Designing a minibinder against a Pirellulaceae protein

The target is a carboxypeptidase regulatory-like domain-containing protein from Pirellulaceae.

Target sequence: MKFYSTLMGTLLVACLLATTGCGEKAPEGYSVSGTVSHKGSPVSRGTIMFAPDASAGNSGPAMMYQIVDGKYQENPEDPKRHKGGAYQVRINGFDGNADPGAELPMGKPLFKEYTTKVELPTSDAPNTDFEIKK

Starting binder, 64 residues: DELSEQQKILFEYIYQLALVELYEQGKLNKKISDKIAKKAYKYIIKHNPDPEEARDIVDEIIKQ

Predicted complex (target, then binder):
Amino acid sequence: MKFYSTLMGTLLVACLLATTGCGEKAPEGYSVSGTVSHKGSPVSRGTIMFAPDASAGNSGPAMMYQIVDGKYQENPEDPKRHKGGAYQVRINGFDGNADPGAELPMGKPLFKEYTTKVELPTSDAPNTDFEIKK
Amino acid sequence: DELSEQQKILFEYIYQLALVELYEQGKLNKKISDKIAKKAYKYIIKHNPDPEEARDIVDEIIKQ
């Protein structure tokens, strides 16, 4: 098969170029990070979820991050990233004063689950901050 | 111990919100807290749910 020899040669060159570029595994998408505050005070402990807003035509995976001392960011060991566009956001926050007698290891909720929307850029989005006034 | 880092965040969401809801209903005690933790852990390991499912899971595991 003379044509297979030519095709195999071309594929080998392409594989060599690919191997020079395959040294790192970059995560797909963009990071999001920022702060979360409630009535001017940092949210001690909680969670923040970004879900693509399907009603606005966005799609893709949802991302969930821990809030610690008013800040959230991706875990570099297991990043979950956004692809830009419209997102619905769900935030839950706790005062961080564990009360084992009340069976609340993160303490009391600071507010009813907060929902909002954000438009994320098609780039990393540091300083994506939320202030909850309720 | 088998949870991924992202599954640990999902567990925190589900467990803490279930605890709060039961606490507000006057139904929370140590036995129920331990039961909720086991239910949430087992569900996550078995199903590997997406974060968007989290609220529905909270509602399901607090049913008696």

Every structure and effect reported here comes from computation, not measurement.

The first variant is Val20Leu, in the binder's first helix, where valine packs against the target's Phe94 and Pro109. This mutation is expected to weaken the complex. Leucine keeps Pro109 but loses Phe94, suggesting that the shorter valine fits this hydrophobic spot better. The starting design remains the parent, the best so far and the base for further mutations.

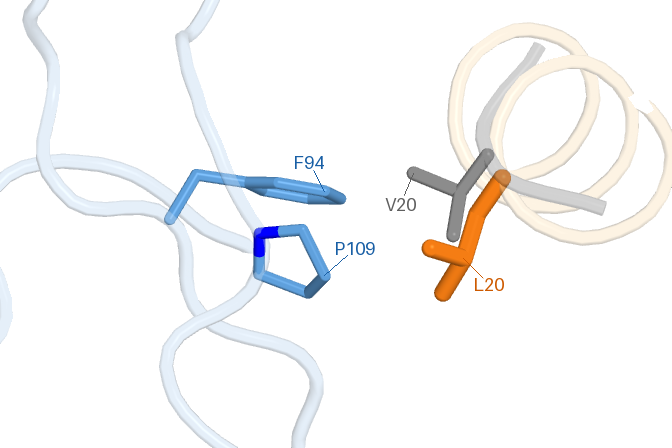
Val20Leu beside the target's Phe94 and Pro109, with the old side chain gray, the new one orange and target residues blue. Throughout, dashed lines are the polar contacts of just the one model drawn; the discussion ignores those that don't recur across predictions.

Next, Val20Ile is paired with Gln6Glu. In the same helix, Gln6 hydrogen-bonds to the backbone of the target's Asp78 and rests against Asp78 and Lys80. With these mutations, affinity will probably decrease, so the parent stays. Ile20 retains both of valine's partners. Glu6 forms a salt bridge with Lys80 but brings negative charge close to Asp78, a plausible cost, though either mutation could be responsible.

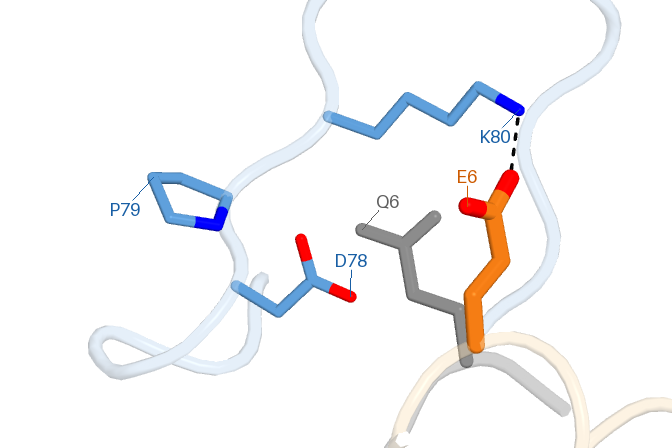
Gln6Glu with the target's Asp78, Pro79 and Lys80.

Gln6Ser changes that position again, alongside Glu5Pro, whose glutamate only grazes the target's Asn75 and Asp78. In the prediction, this variant looks like a better binder than the parent. Pro5 packs on Asp78, while Ser6 hydrogen-bonds to it through both backbone and side chain. Removing an acid near Asp78 may help, as may proline's suitability for the start of a helix. Both mutations enter the new parent.

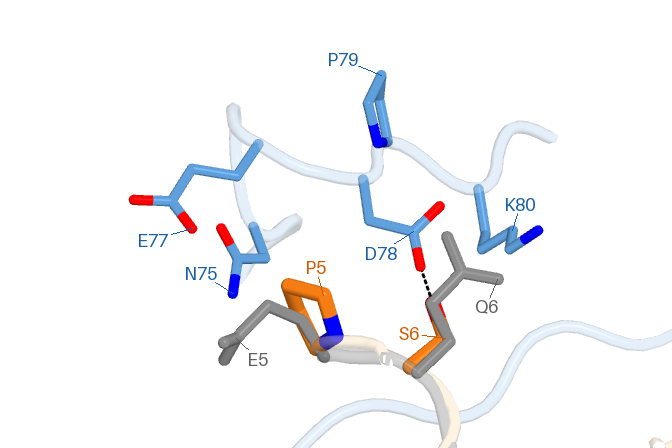
Gln6Ser and Glu5Pro by the target's Asn75, Asp78 and Lys80.

Gln16Leu, Leu19Glu, Leu28Gln and Arg55Glu come together. The binder's Gln16 lies against the target's Phe94 and Met106, Leu19 against Pro105 and the loop residue Leu28 against Glu103; Arg55, in the third helix, brushes Arg90. The model says the set greatly weakens the interface. The binder shifts, and although Leu16 keeps its partners, Glu19 and Gln28 make little contact. Glu55 pairs with Arg90 but sits near the target's Glu113, so charge repulsion may contribute. None is kept.

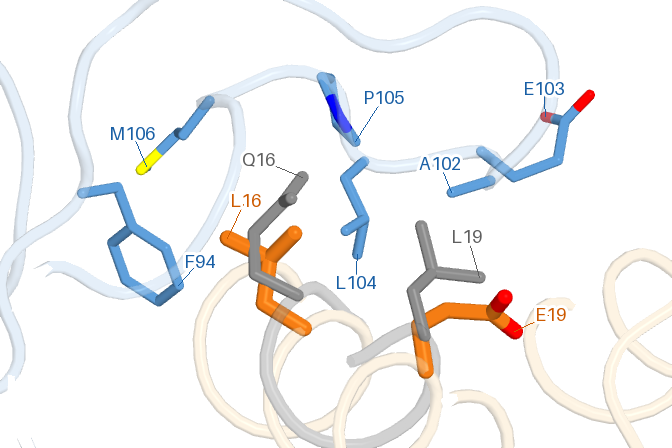
Gln16Leu and Leu19Glu along the target's Phe94 and Ala102 to Met106.

Leu28Met and Glu52Asp alter the leucine on the target's Glu103 and a third-helix glutamate that packs on its Ala51 and Ala62. The substitutions reduce predicted affinity and are dropped. Met28 still reaches Glu103, while the shorter Asp52 hardly meets the target. Lost packing or aspartate's poorer fit to a helix could matter, but neither mutation is tested alone.

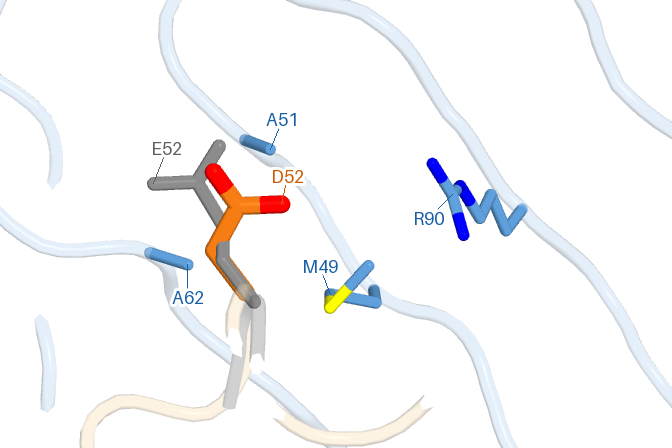
Glu52Asp near the target's Met49, Ala51 and Ala62.

Another variant combines Ile9Asn, Tyr13Arg, Tyr23Asp and Asp50Trp. In the first helix, Ile9 covers the target's Met64, Tyr65 and Gln66, Tyr13 packs on Thr47 and Met64 and hydrogen-bonds to Glu113, and Tyr23 rests on Ala102 and Leu104. Asp50, in a binder loop, skims Pro61 and Ala62. These mutations are expected to weaken the complex severely, and the parent stands. Arg13 bonds to Thr47 and Glu113, but Asn9 and Asp23 give up most of their packing and Trp50 finds no stable partner. The lost hydrophobic coverage is a likely cause.

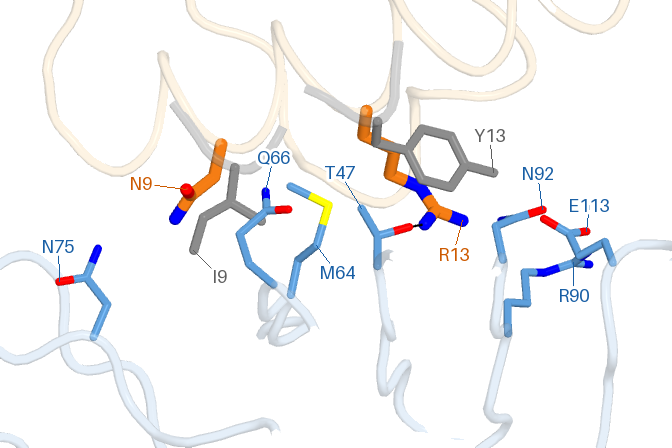
Tyr13Arg and Ile9Asn among the target's Thr47, Met64, Gln66 and Glu113.

Tyr23Phe removes just the hydroxyl from the ring that lies on the target's Ala102 and Leu104. With this change, affinity is predicted to fall. Phenylalanine keeps Leu104 but trades Ala102 for Pro109, so the hydroxyl may help position the ring. Tyrosine stays.

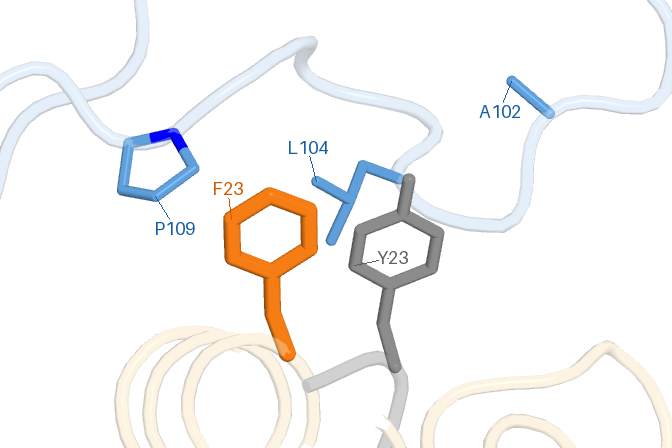
Tyr23Phe with the target's Ala102, Leu104 and Pro109.

Ile9Gln, Leu10Val, Leu17Val and Leu19Phe all fall on the first helix. In the parent, Ile9 spans the target's Met64 to Gln66, Leu10 touches Met64, Leu17 touches Asn92 and Leu19 touches Pro105. The variant looks like a far worse binder in the model and is set aside. Gln9 holds only Met64, adding a hydrogen bond to its backbone, and both valines fall short of their partners. Phe19 spreads across Phe94 and the target loop around Pro105. Thinner packing at positions 9, 10 and 17 may outweigh that gain.

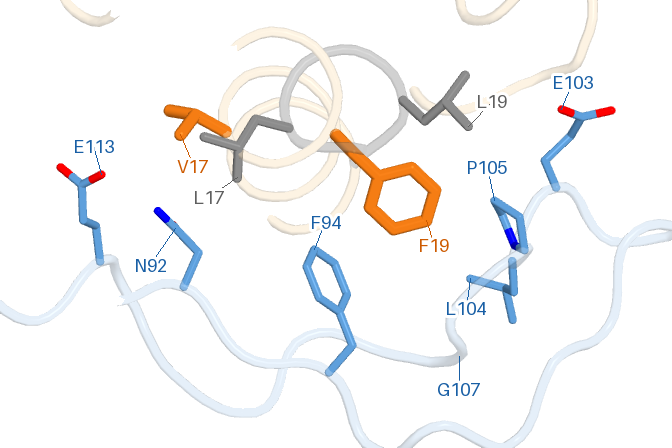
Leu19Phe and Leu17Val near the target's Asn92, Phe94 and Glu103 to Pro105.

Ser6Leu and Ile9Met replace the serine bonded to the target's Asp78 and the isoleucine over Met64 to Gln66. With them come Ser33Arg, in the second helix, and Arg55Glu, whose original residues lightly touch the target's Glu103 and Arg90, respectively. The model says the interface is much weaker, and the parent is retained. The binder cannot be placed reliably, so there are no contacts to explain why.

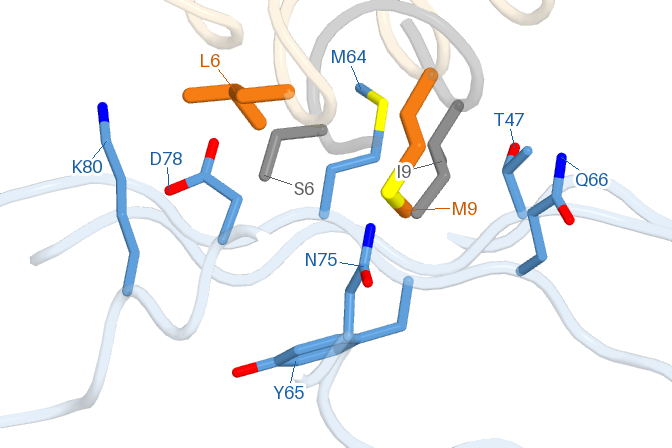
Ile9Met and Ser6Leu by the target's Met64, Gln66, Asp78 and Lys80.

Leu19Phe returns with Ala54Met. The leucine sits on the target's Pro105, and the third-helix alanine just reaches Met64. The pair sharply reduces predicted affinity and is discarded. Met54 makes no lasting contact. Phe19 again gathers partners, but the binder's Leu17, Tyr23 and Leu28 each lose one. The bulky ring may disturb its neighbors' fit, although Met54 could also be at fault.

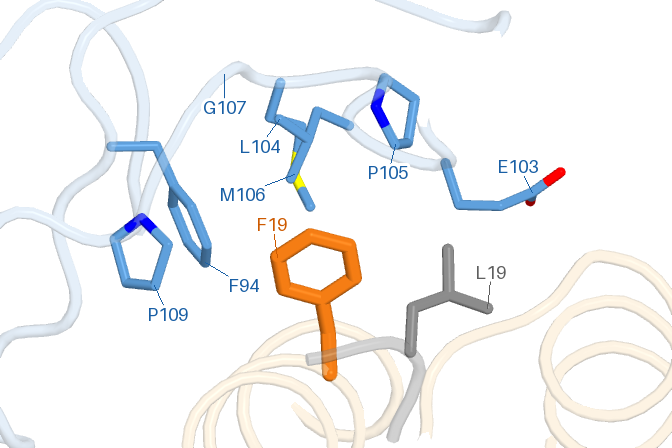
Leu19Phe against the target's Phe94, Leu104, Pro105 and Pro109.

Ser4Gln, Ser6Ala, Leu10Ile and Glu52Phe follow. Ser4, just before the first helix, grazes the target's Asp78, to which Ser6 bonds; Leu10 packs on Met64, and Glu52 on Ala51 and Ala62. Together the mutations are expected to weaken the complex, so none carries forward. Gln4 and Phe52 touch what their predecessors did. Ala6 loses the side-chain bond to Asp78 and Ile10 draws back from Met64, either of which might explain the decline.

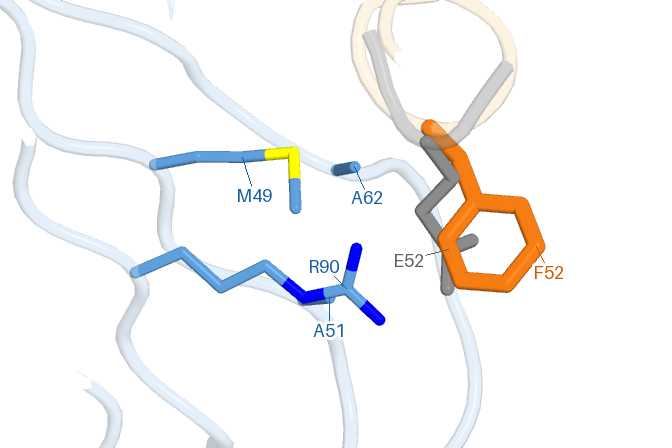
Glu52Phe near the target's Met49, Ala51 and Ala62.

Leu19Asn, on its own, puts a small polar side chain where leucine packs on the target's Pro105. Here affinity will probably increase. Asn19 hydrogen-bonds to the backbone of Glu103. Meanwhile the binder's Tyr15 takes over packing on Pro105, and its Gln16 gains bonds to the backbone of Met106 and Gly107. This target loop seems to favor compact, neutral partners for its exposed backbone. The variant becomes the parent.

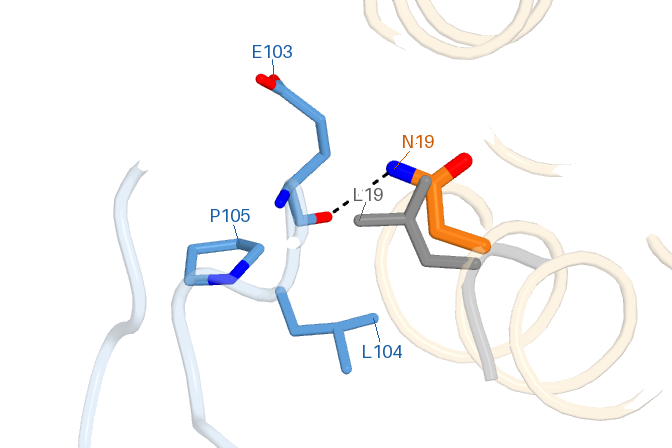
Leu19Asn beside the target's Glu103, Leu104 and Pro105.

Ile9Val, Tyr13His, Leu17Gln and Glu52Ala are made on that background. In this parent, Ile9 covers the target's Met64 to Gln66, Tyr13 packs on Thr47 and Met64, Leu17 on Phe94, and Glu52 on Ala51. The variant looks like a better binder in the prediction, and all four mutations pass into the new parent. Val9 preserves isoleucine's contacts, His13 keeps its packing and adds a hydrogen bond to Thr47, and Gln17 bonds to Asn92. Ala52 makes little contact, while the binder's Arg55 gains a salt bridge to Glu113. Matching polar groups on the target's strands may be the benefit, but no single mutation can be credited.

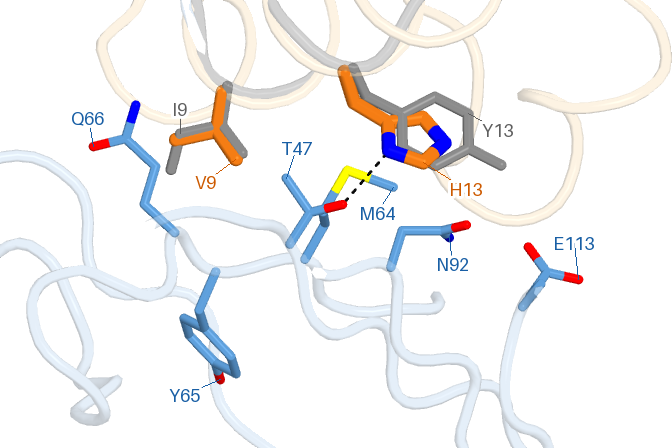
Tyr13His and Ile9Val over the target's Thr47, Met64, Tyr65 and Gln66.

Gln16Leu, Gln17Met, Leu28Asn and Ser33Pro are tried next. Gln16 packs on the target's Phe94 and Met106 and bonds to the loop backbone, Gln17 bonds to Asn92, and Leu28 and Ser33 both contact Glu103. The model says these mutations weaken the interface, and the parent holds. All four new residues pack against the target, but both glutamines' hydrogen bonds vanish, as do those from the binder's Asn19 to Glu103 and Tyr23 to Lys108. Losing that network probably hurts, and proline may also strain the second helix.

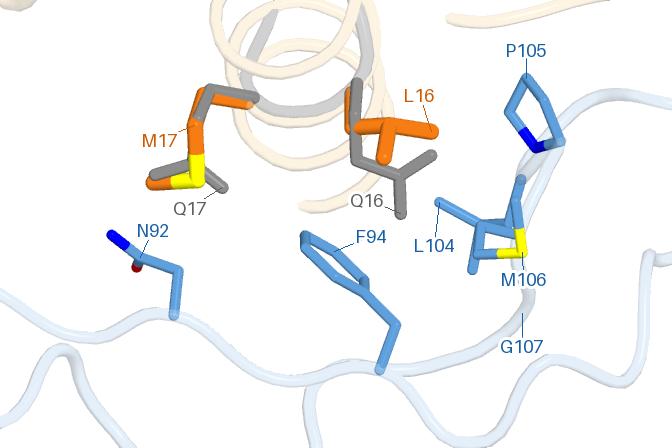
Gln16Leu and Gln17Met by the target's Asn92, Phe94, Met106 and Gly107.

Arg55Met replaces the arginine that pairs with the target's Glu113 while lying close to its positively charged Arg90. The substitution lowers predicted affinity and is not kept. Methionine packs on Met49, Met64 and Arg90, and the binder's Pro51 moves off Met49. Crowding of that patch is one possible reason.

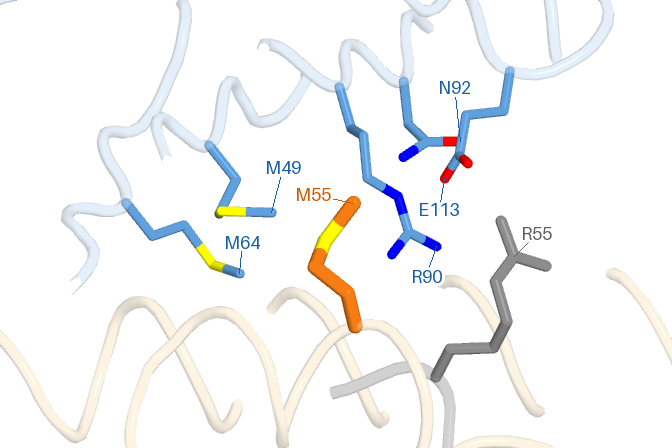
Arg55Met among the target's Met49, Met64, Arg90 and Glu113.

Arg55Gln puts a neutral amide in place of the same arginine, between the target's Arg90 and Glu113. It is expected to leave the complex about as strong as before, and the parent keeps arginine. Gln55 has no persistent contact, which suggests that the salt bridge offers little net benefit, perhaps because Arg90 repels the arginine. Losing that bridge is therefore unlikely to explain methionine's result alone.

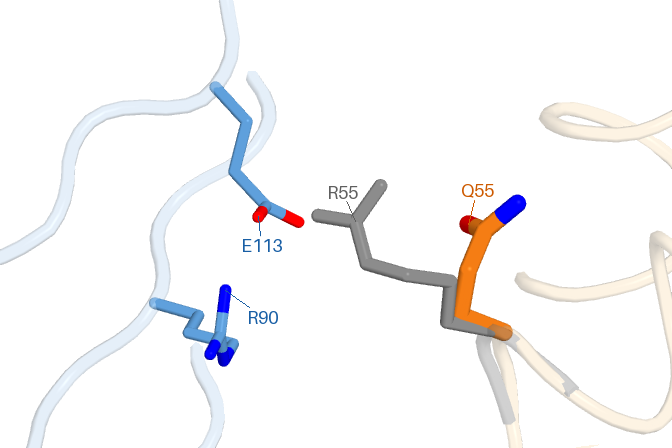
Arg55Gln with the target's Arg90 and Glu113.

His13Phe and Asp50Arg change two hydrogen-bonding residues: His13 bonds to the target's Thr47, and Asp50 now bonds to the backbone of Ala62. With both replaced, affinity will probably decrease, so the parent stays. Phe13 still packs on Thr47 and Met64 but cannot make the bond, Arg50 settles on no partner, and the binder's Gln17 loses its bond to Asn92. These polar losses may share the blame.

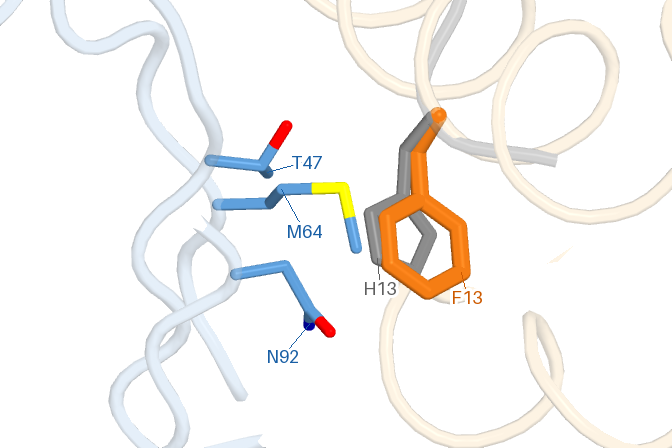
His13Phe near the target's Thr47, Met64 and Asn92.

Leu28Lys and Asn29Tyr alter the binder loop beside the target's Glu103, which Leu28 packs on and Asn29 grazes. They accompany Pro51Leu and Ala54Tyr in the third helix, where proline rests on the target's Met49, Ala62 and Met64 and alanine skims Met64. This variant looks like a far worse binder in the model and is dropped. It has no dependable bound position, leaving the cause unresolved.

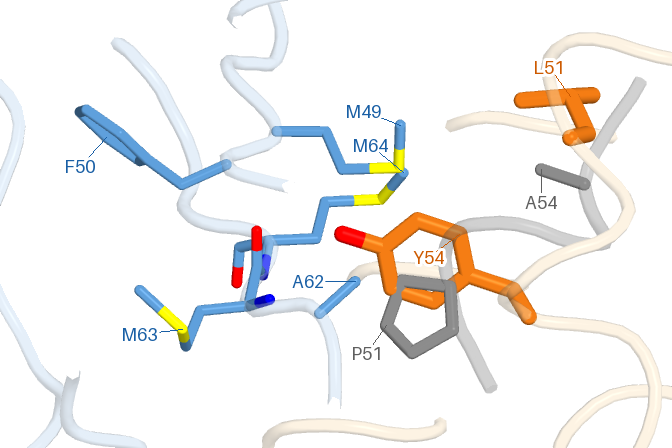
Pro51Leu and Ala54Tyr, laid onto the parent's pose, by the target's Met49, Ala62 and Met64.

Pro51Arg changes only that proline on the target's Met49, Ala62 and Met64. The model says the interface is about as strong as before. Arginine keeps all three partners and adds Met63, probably using the hydrocarbon stretch of its side chain, while the binder's Asp50 loses packing on Ala62. The parent keeps proline.

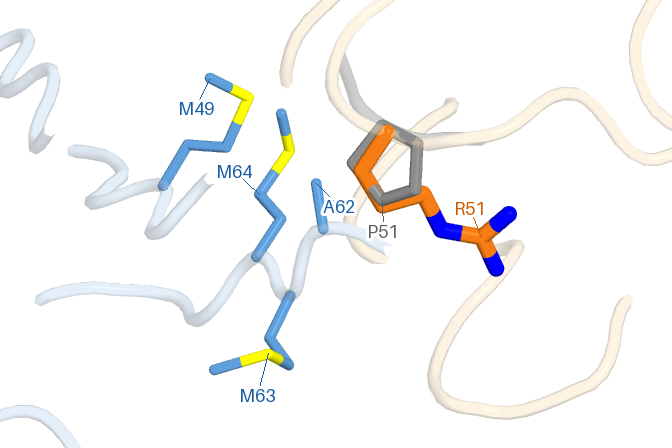
Pro51Arg against the target's Met49, Ala62, Met63 and Met64.

The best design overall carries Glu5Pro, Gln6Ser, Ile9Val, Tyr13His, Leu17Gln, Leu19Asn and Glu52Ala. It is predicted to bind far better than the start, with a confidently modelled interface.

Final binder: DELSPSQKVLFEHIYQQANVELYEQGKLNKKISDKIAKKAYKYIIKHNPDPAEARDIVDEIIKQ

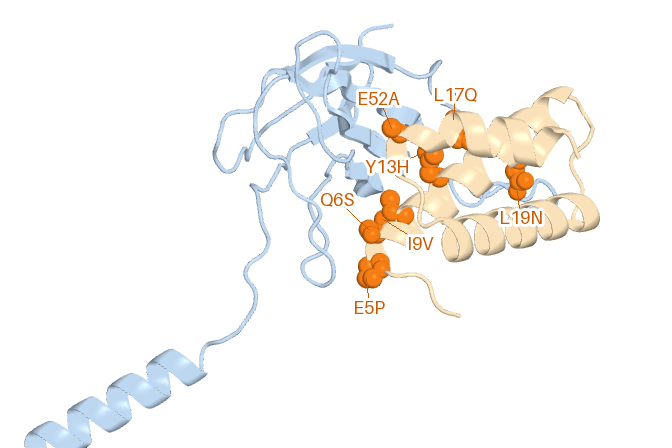
The final complex, with the target pale blue, the binder pale orange and side chains that differ from the start as orange spheres.

For this target, the predictions favor a first helix that mixes close packing with neutral hydrogen-bonding groups. The binder's Pro5 and Ser6 meet the target's Asp78, Val9 and Leu10 cover Met64, and His13 and Gln17 bond to Thr47 and Asn92. Along the target's Ala102 to Pro109 loop, the binder's Gln16 and Asn19 engage the backbone while Val20 and Tyr23 supply packing. Single mutations support the choices at 19, 20 and 23; most others rest on combined changes. Around the third helix, the favored design places Asp50 on the target's Ala62 and Pro51 on Met49 and Met64, with arginine tolerated at 51 and glutamine at 55.

The predictions disfavor leucine at binder position 20, phenylalanine at 23 and methionine at 55. With less certainty, they also argue against acids facing the target's Asp78 or Glu113, polar residues at 9, bulk at 19 or 54, and purely hydrophobic replacements for the hydrogen-bonding residues at 6, 13, 16 and 17.